Side-chain replacements in a minibinder against an Rgg regulator domain

The target was the HTH-type transcriptional regulator Rgg C-terminal domain-containing protein of Tetragenococcus halophilus.

Target sequence: MLPYSLMIILLQEVLKAQNRYTFYRNSDFIFAMALSNCIDRMIIEGDVTNAIKNLRLLNNLTIEITMDGFRLLAKYYEAKVTFLYLDEIKGEEELLNVLTTSQFLGNGQLVDEIKGLID

Starting binder sequence: SEDFEIFEEEMEELKELLKELIEDDDDDEDEEELEEKIREVLELIRAIFDDDEDDEDDEELPERFLMLLIRVLQFAGSDDPEELIEALEEV

Folding the sequences together gives this model.
């Protein structure tokens, strides 16, 4: 498994580089995927501060309609952080909202993850 | 070009350092040794970016380097070190 401190350092360097280069348009999707996986790792490690910070970034990256899948994923991680670390009752309510949306969209992976988390 | 050869050497050095960090997954390595290896990675990343600032029109080299870093981050939660190593070799 990638060392957590190395993951944080690599992410910081990628974020710095994004501001300097204009070739990102087609790579925004790939970066959103990488960022979401980093956020998942931050939640697993209990690094709530970094998870929340990077969720703001993910939401900003995914404003465009072509990125609605990542917006759903961001809502999931926000609910998961709330459920695990901040307010279990509020977090469960948000997870159920994401569950309903995921079921409607046919996102079976998220449905299974949420059911496993709250069961 | 000489810049291209230097970049390829730096990319290969970075890949080797990352493989060491992934494969040296613990136990026989103290925290000071891990921190030194991570510092070496950071210094190399910064050297690669500094070299690129002097290039006027070569956007392909920064793109390959960024794709390597993003590729590694895609597998940040992977339990399978071979998956990460394979991803490094595809860049």
């Amino acid at each position: 498994m990638l060392p957590y401190s190395l993951m944080i350092i690599l992410l910081q360097e990628v974020l710095k580089a994004q501001n300097r280069y204009t070739f990102y348009r087609n790579s925004d999707f790939i970066f959103a995927m990488a960022l979401s996986n980093c956020i998942d790792r931050m939640i697993i490690e209990g690094d709530v501060t970094n998870a929340i910070k990077n969720l703001r970034l993910l939401n900003n990256l995914t404003i465009e309609i072509t990125m609605d899948g990542f917006r759903l994923l961001a809502k999931y991680y926000e609910a998961k952080v709330t459920f695990l670390y901040l307010d279990e009752i509020k977090g469960e309510e948000e997870l159920l909202n994401v569950l309903t949306t995921s079921q409607f969209l046919g996102n079976g992976q998220l449905v299974d993850e949420i059911k496993g988390l709250i069961d | 070009s000489e810049d291209f050869e230097i970049f390829e050497e730096e990319m290969e050095e970075l890949k080797e350092l990352l493989k060491e960090l992934i494969e040296d997954d613990d136990d026989d390595e103290d925290e000071e040794e891990l921190e030194e290896k991570i510092r070496e990675v950071l210094e190399l990343i910064r050297a690669i970016f500094d070299d690129d600032e002097d290039d006027e029109d070569d956007e392909e080299l920064p793109e390959r380097f960024l794709m390597l870093l993003i590729r590694v981050l895609q597998f940040a939660g992977s339990d399978d070190p071979e998956e990460l190593i394979e991803a490094l070799e595809e860049v």

The structures and binding outcomes below were all computed, not measured.

1. With Ile38Thr and Phe49Trp engineered into the binder's second helix, the target was predicted to find it an essentially unchanged partner. Thr38 still touched target Leu6, while Trp49 kept the phenylalanine's contacts with target Ala17 and Tyr21 but not Arg20. The salt bridge from binder Glu53 to Arg20 also disappeared, without evident net cost. The starting design remained the reference, the best so far.

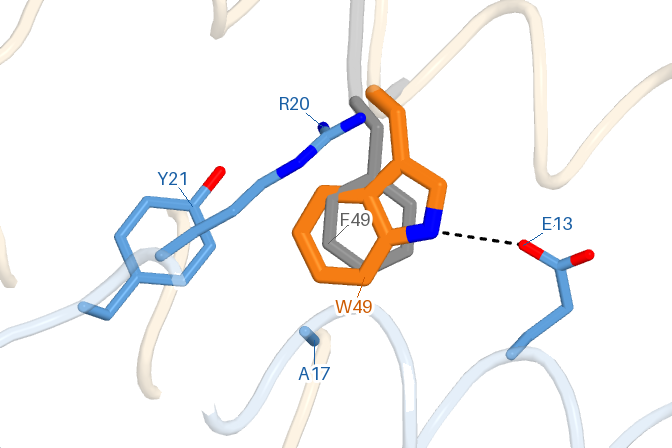
Phe49Trp near target Ala17, Arg20 and Tyr21, with the old side chain gray, the new one orange and target residues blue. Dashes in these pictures mark polar contacts in a single prediction; the text goes by what most predictions agree on, which may be fewer bonds.

2. The variant with Phe7Leu in the first helix and Gly77Asn in the loop after the third was predicted to bind about as well as the reference. Neither residue at position 7 engaged the target steadily. Gly77 had only grazed target Met1 and Arg41, whereas Asn77 hydrogen-bonded to target Asp40. The new bond brought no net advantage, and neither replacement was kept.

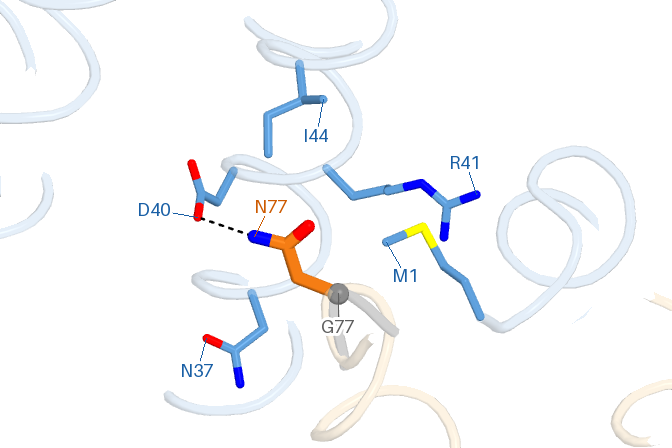
Gly77Asn near target Asn37, Asp40 and Arg41.

3. Phe49Leu and Met67Leu, in the second and third helices, left the binder about equally potent in the prediction. Leu49 gave up the ring's packing and merely brushed target Glu13 and Arg20, and Leu67 lost the methionine's contact with target Ile30. Those contacts appeared dispensable here, but the candidate was not adopted.

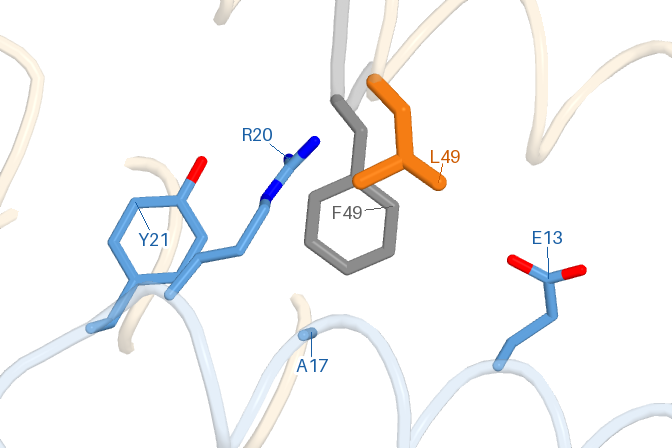
Phe49Leu near target Glu13, Ala17, Arg20 and Tyr21.

4. For the variant with Glu53Ala in the second helix and Leu69Val in the third, predicted affinity fell. Alanine could not sustain the salt bridge to target Arg20. Val69 retained target Val14 and added Leu10, although binder Val72 lost its own contact with Leu10. Since the bridge had lapsed harmlessly in candidate 1, altered hydrophobic packing may have contributed. The reference stood.

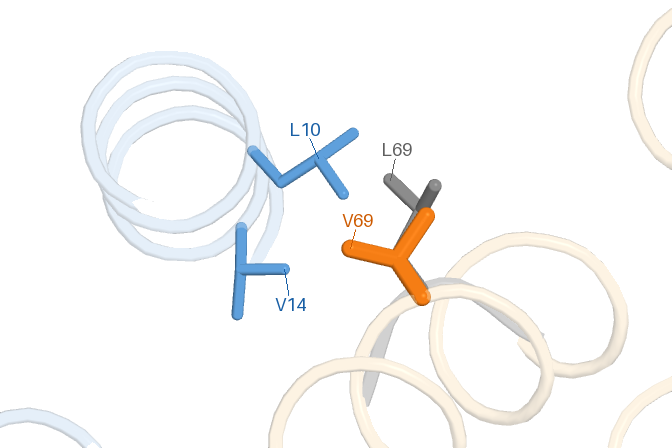
Leu69Val beside target Leu10 and Val14.

5. The binder was changed by Leu42Met in the second helix and Gln74Leu in the third, with no net effect on computed binding. Met42 preserved contact with target Ile9 and Glu13. Leu74 kept the backbone hydrogen bond to target Asn37 and added nonpolar contact with Met33 and Ala34. Losing the salt bridge between binder Arg46 and target Glu13 may have offset this. Neither replacement was retained.

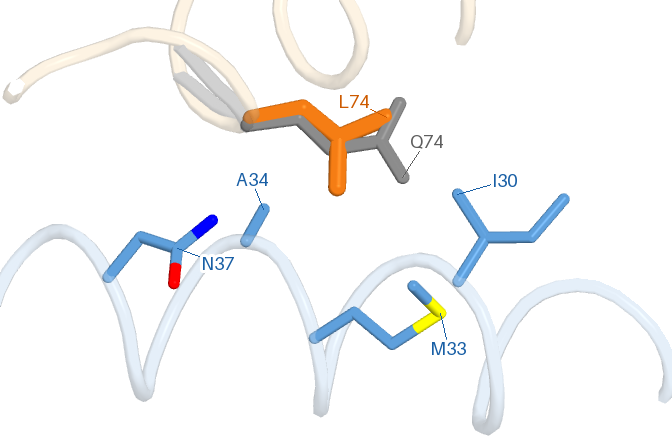
Gln74Leu near target Met33, Ala34 and Asn37.

6. With Leu66Ile and Ile70Phe in its third helix, the binder was predicted to be much the same partner. Ile66 exchanged target Val14, Phe23 and Tyr24 for Tyr21. Phe70 also left Val14 for Tyr21, while holding target Ile30 and Phe31. Binder Asp52 and Pro62 lost their contacts with Tyr21. This patch seemed to tolerate different hydrophobic shapes, and the reference was unchanged.

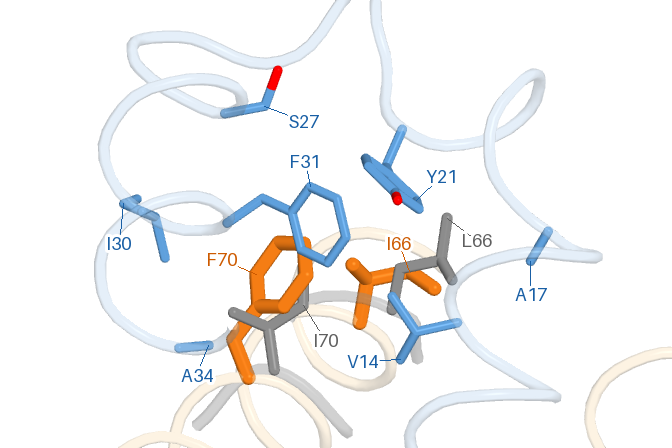
Leu66Ile and Ile70Phe near target Val14, Tyr21, Ile30 and Phe31.

7. The variant with Leu18Ile in the first helix and Glu59Arg in the third bound about as well in the model. Ile18 lost the leucine's faint contact with target Leu6 and Leu10. Position 59 had no steady partner with either charge, which probably explained why the reversal was tolerated. The candidate was set aside.

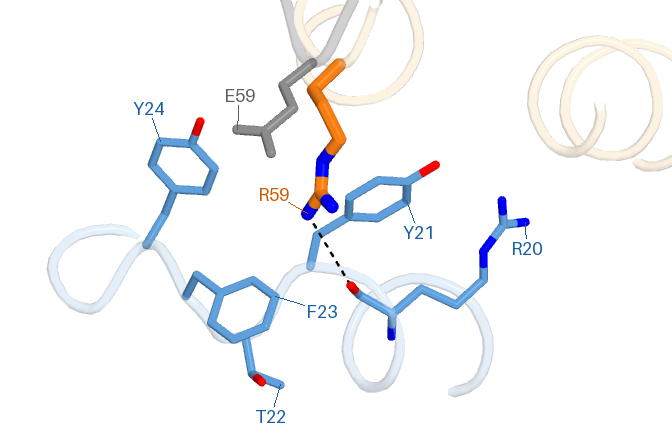
Glu59Arg with target Arg20, Tyr21, Phe23 and Tyr24.

8. Ile22Leu and Glu63Tyr, in the first and third helices, rendered the binder less potent in the prediction. Leu22 firmed up a marginal contact with target Leu2, and Tyr63 reached target Tyr24 as well as the original Phe23. Binder Leu21, however, lost contact with target Leu6. These mixed changes did not clearly explain the decline, and both replacements were dropped.

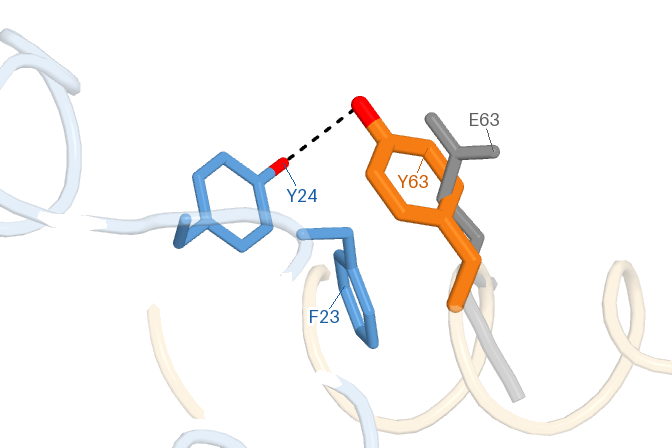
Glu63Tyr beside target Phe23 and Tyr24.

9. For Glu53Ser with Ile70Arg, in the second and third helices, predicted affinity fell steeply. Ser53 scarcely reached target Arg20, the former salt-bridge partner. Arg70 kept target Ile30 but lost Val14 and Phe31. A charge in this nonpolar patch, which had accepted phenylalanine, was a plausible cause, although the serine could not be excluded. The reference stood.

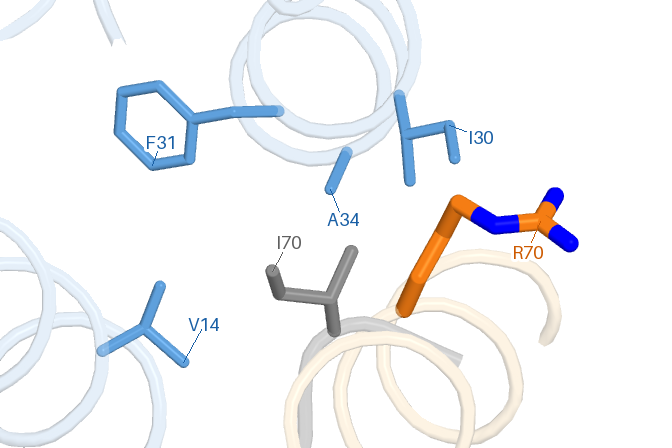
Ile70Arg near target Val14, Ile30 and Phe31.

10. The binder was changed by Leu21Ile in the first helix and Gln74Val in the third, and predicted binding was enhanced. Ile21 added target Pro3 to the existing Leu6 contact. Val74 lay against target Met33 and Ala34 while preserving the backbone hydrogen bond to Asn37. Both extended nonpolar packing, but Leu74 had reached the same residues without net gain, so valine could not be credited alone. This candidate became the reference.

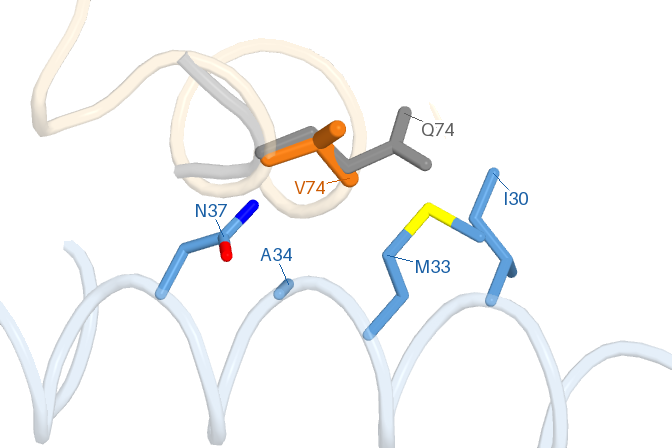
Gln74Val near target Met33, Ala34 and Asn37.

11. With Phe49Tyr in the second helix and Leu73Phe in the third, the binder was predicted to be a far looser partner. No reliable bound arrangement emerged. In the reference, Phe49 met target Ala17 and Tyr21, and Leu73 nestled among target Met7, Leu10, Leu11, Val14 and Cys38. Because position 49 had tolerated both larger and smaller residues, crowding at 73 seemed the likelier cause. The pair was discarded.

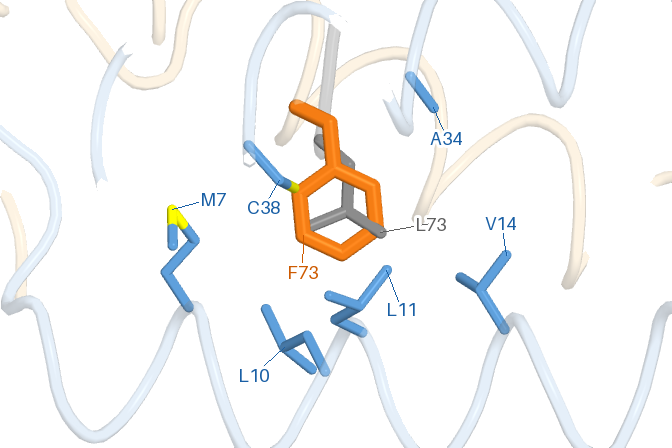
Leu73Phe among target Met7, Leu10, Leu11, Val14 and Cys38.

12. The Leu42Ala and Arg46Tyr variant, altered in the second helix, was predicted to bind about as well. Ala42 lost target Glu13 and only skimmed Ile9. Tyr46 made no steady contact, removing both the salt bridge to Glu13 and a nearby like charge, target Lys16. Lost attraction and relieved repulsion may have partly cancelled. The reference was retained.

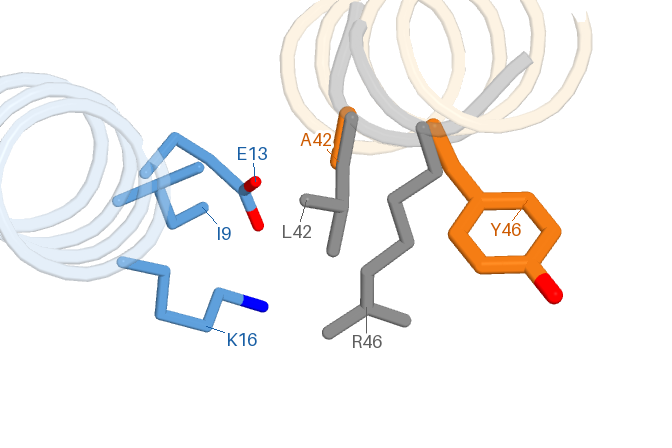
Leu42Ala and Arg46Tyr near target Ile9, Glu13 and Lys16.

13. Leu42Lys and Leu73Asp, in the second and third helices, rendered the binder far less potent in the prediction. The complex could not be modelled with confidence. Charges replaced the leucines that had met target Ile9 and Glu13 and filled the pocket around target Leu10. Position 42 had tolerated alanine, so the cost of burying a carboxylate at 73 was the stronger suspect. Neither was kept.

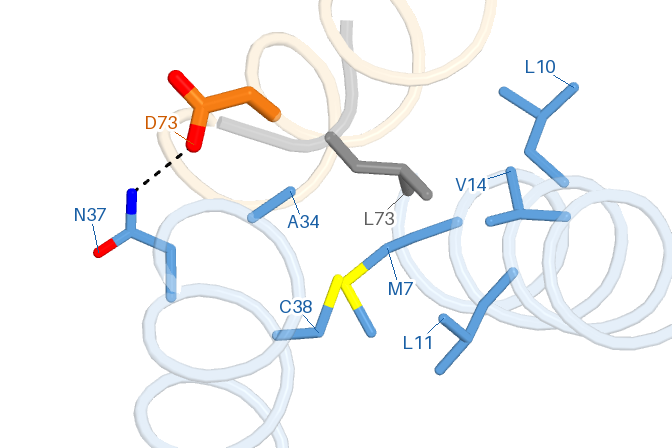
Leu73Asp among target Met7, Leu10, Leu11, Val14 and Cys38.

14. For Ser78Trp with Asp79Ile, in the loop after the third helix, predicted affinity fell sharply. Both original residues had lightly touched target Met1, and neither successor found a steady partner. Binder Ala76 also lost target Met7. These small losses hardly explained so large a decline, though bulky hydrophobic groups may have disturbed the loop. The reference stood.

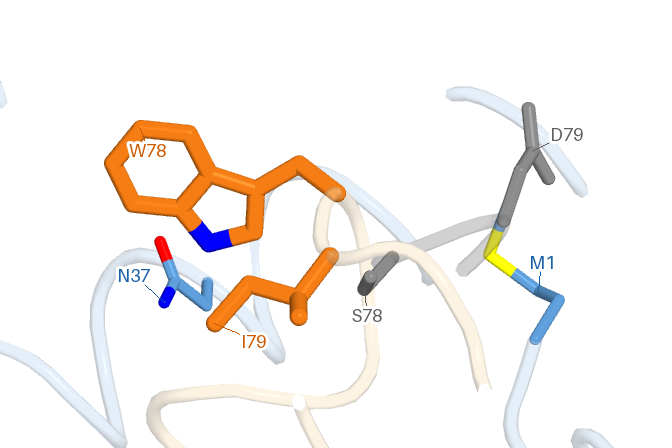
Ser78Trp and Asp79Ile with target Met1 and Asn37.

15. The binder's second helix was changed by Leu42Ile and Phe49Trp, with no net effect on predicted binding. Ile42 kept target Ile9 but released Glu13. Trp49 retained target Ala17 and Tyr21 and hydrogen-bonded to Glu13, as an indole NH can and a phenyl ring cannot. This exchange at Glu13 appeared roughly even, and the pair was not adopted.

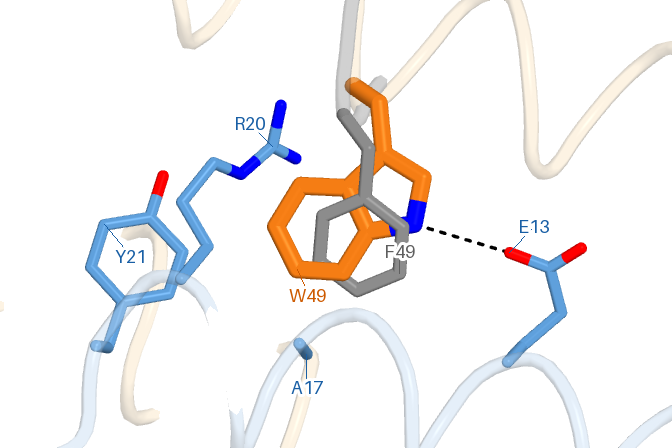
Phe49Trp near target Glu13, Ala17 and Tyr21.

16. With Arg71Asn in the third helix and Glu89Asp in the fourth, the binder was expected to be an effectively unchanged partner. Neither position contacted the target steadily before or after, consistent with the level outcome. Binder Leu42 lost contact with target Ile9 without apparent penalty. The reference was unchanged.

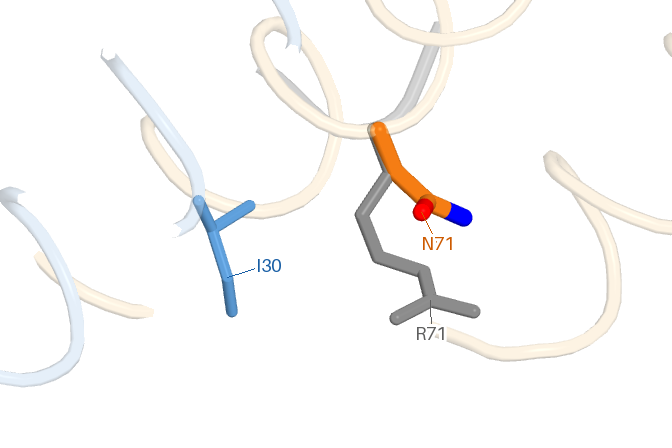
Arg71Asn with target Ile30.

17. The variant with Phe49Trp in the second helix and Gly77Asn in the loop was predicted to bind better. Trp49 preserved the contacts with target Ala17 and Tyr21. Where glycine had only brushed target Met1, Asn77 hydrogen-bonded to the backbone of target Asn37 and rested against Arg41. Binder Ala76 traded its hydrogen bond to Arg41 for a backbone-to-backbone bond with target Leu2, and binder Ser78 paired likewise with Met1. A better-seated loop may have explained the gain, but both replacements had appeared in level candidates and neither was tested alone. Both were kept.

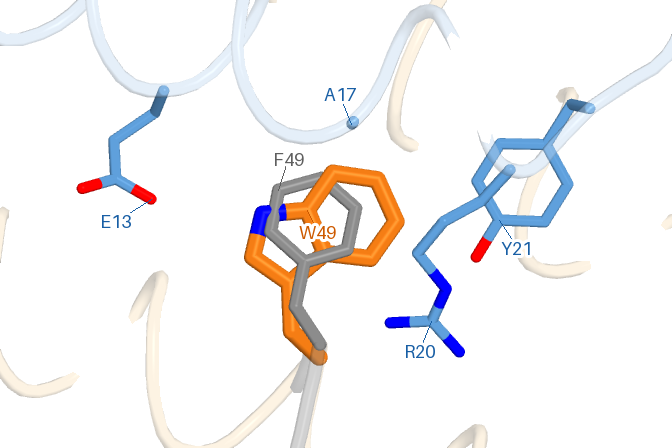
Phe49Trp with target Glu13, Ala17, Arg20 and Tyr21.

Candidate 17 was the best design overall. It carried Leu21Ile, Phe49Trp, Gln74Val and Gly77Asn, and was predicted, with a confidently modelled interface, to bind far better than the starting design.

Final binder sequence: SEDFEIFEEEMEELKELLKEIIEDDDDDEDEEELEEKIREVLELIRAIWDDDEDDEDDEELPERFLMLLIRVLVFANSDDPEELIEALEEV

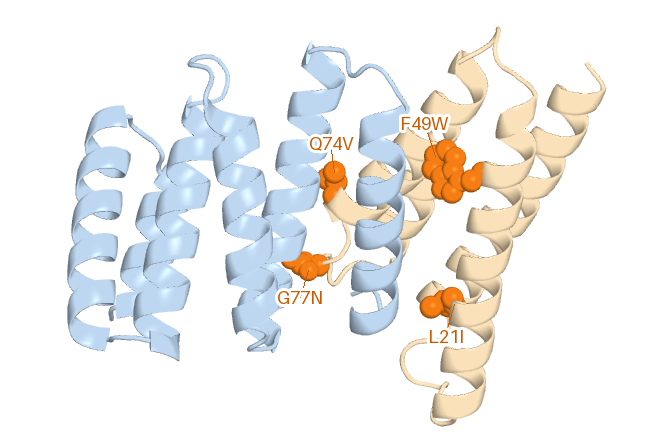
The final complex, with the target pale blue, the binder pale orange and side chains that differ from the start as orange spheres.

The predictions favored a hydrophobic face on the binder's third helix, with leucine at 73 among target Met7, Leu10, Leu11 and Cys38, a nonpolar residue at 70 against target Val14, Ile30 and Phe31, and Leu66 and Leu69 alongside. Around this core, the favored combination had Ile21 against target Pro3 and Leu6, Val74 against target Met33 and Ala34, and an aromatic ring at 49 against target Ala17 and Tyr21, although positions 42 and 49 were permissive. In the loop, it had Asn77 beside target Asn37 and Arg41, with Ala76 and Ser78 bonding to the backbone of the target's first residues.

Replacements paired as they were, the predictions argued against charge at binder positions 70 or 73, an aromatic ring at 73, and bulky hydrophobic residues at 78 and 79. They also counselled caution over Leu69Val, Ile22Leu with Glu63Tyr, and removing Glu53, even though the salt bridges along the second helix appeared dispensable.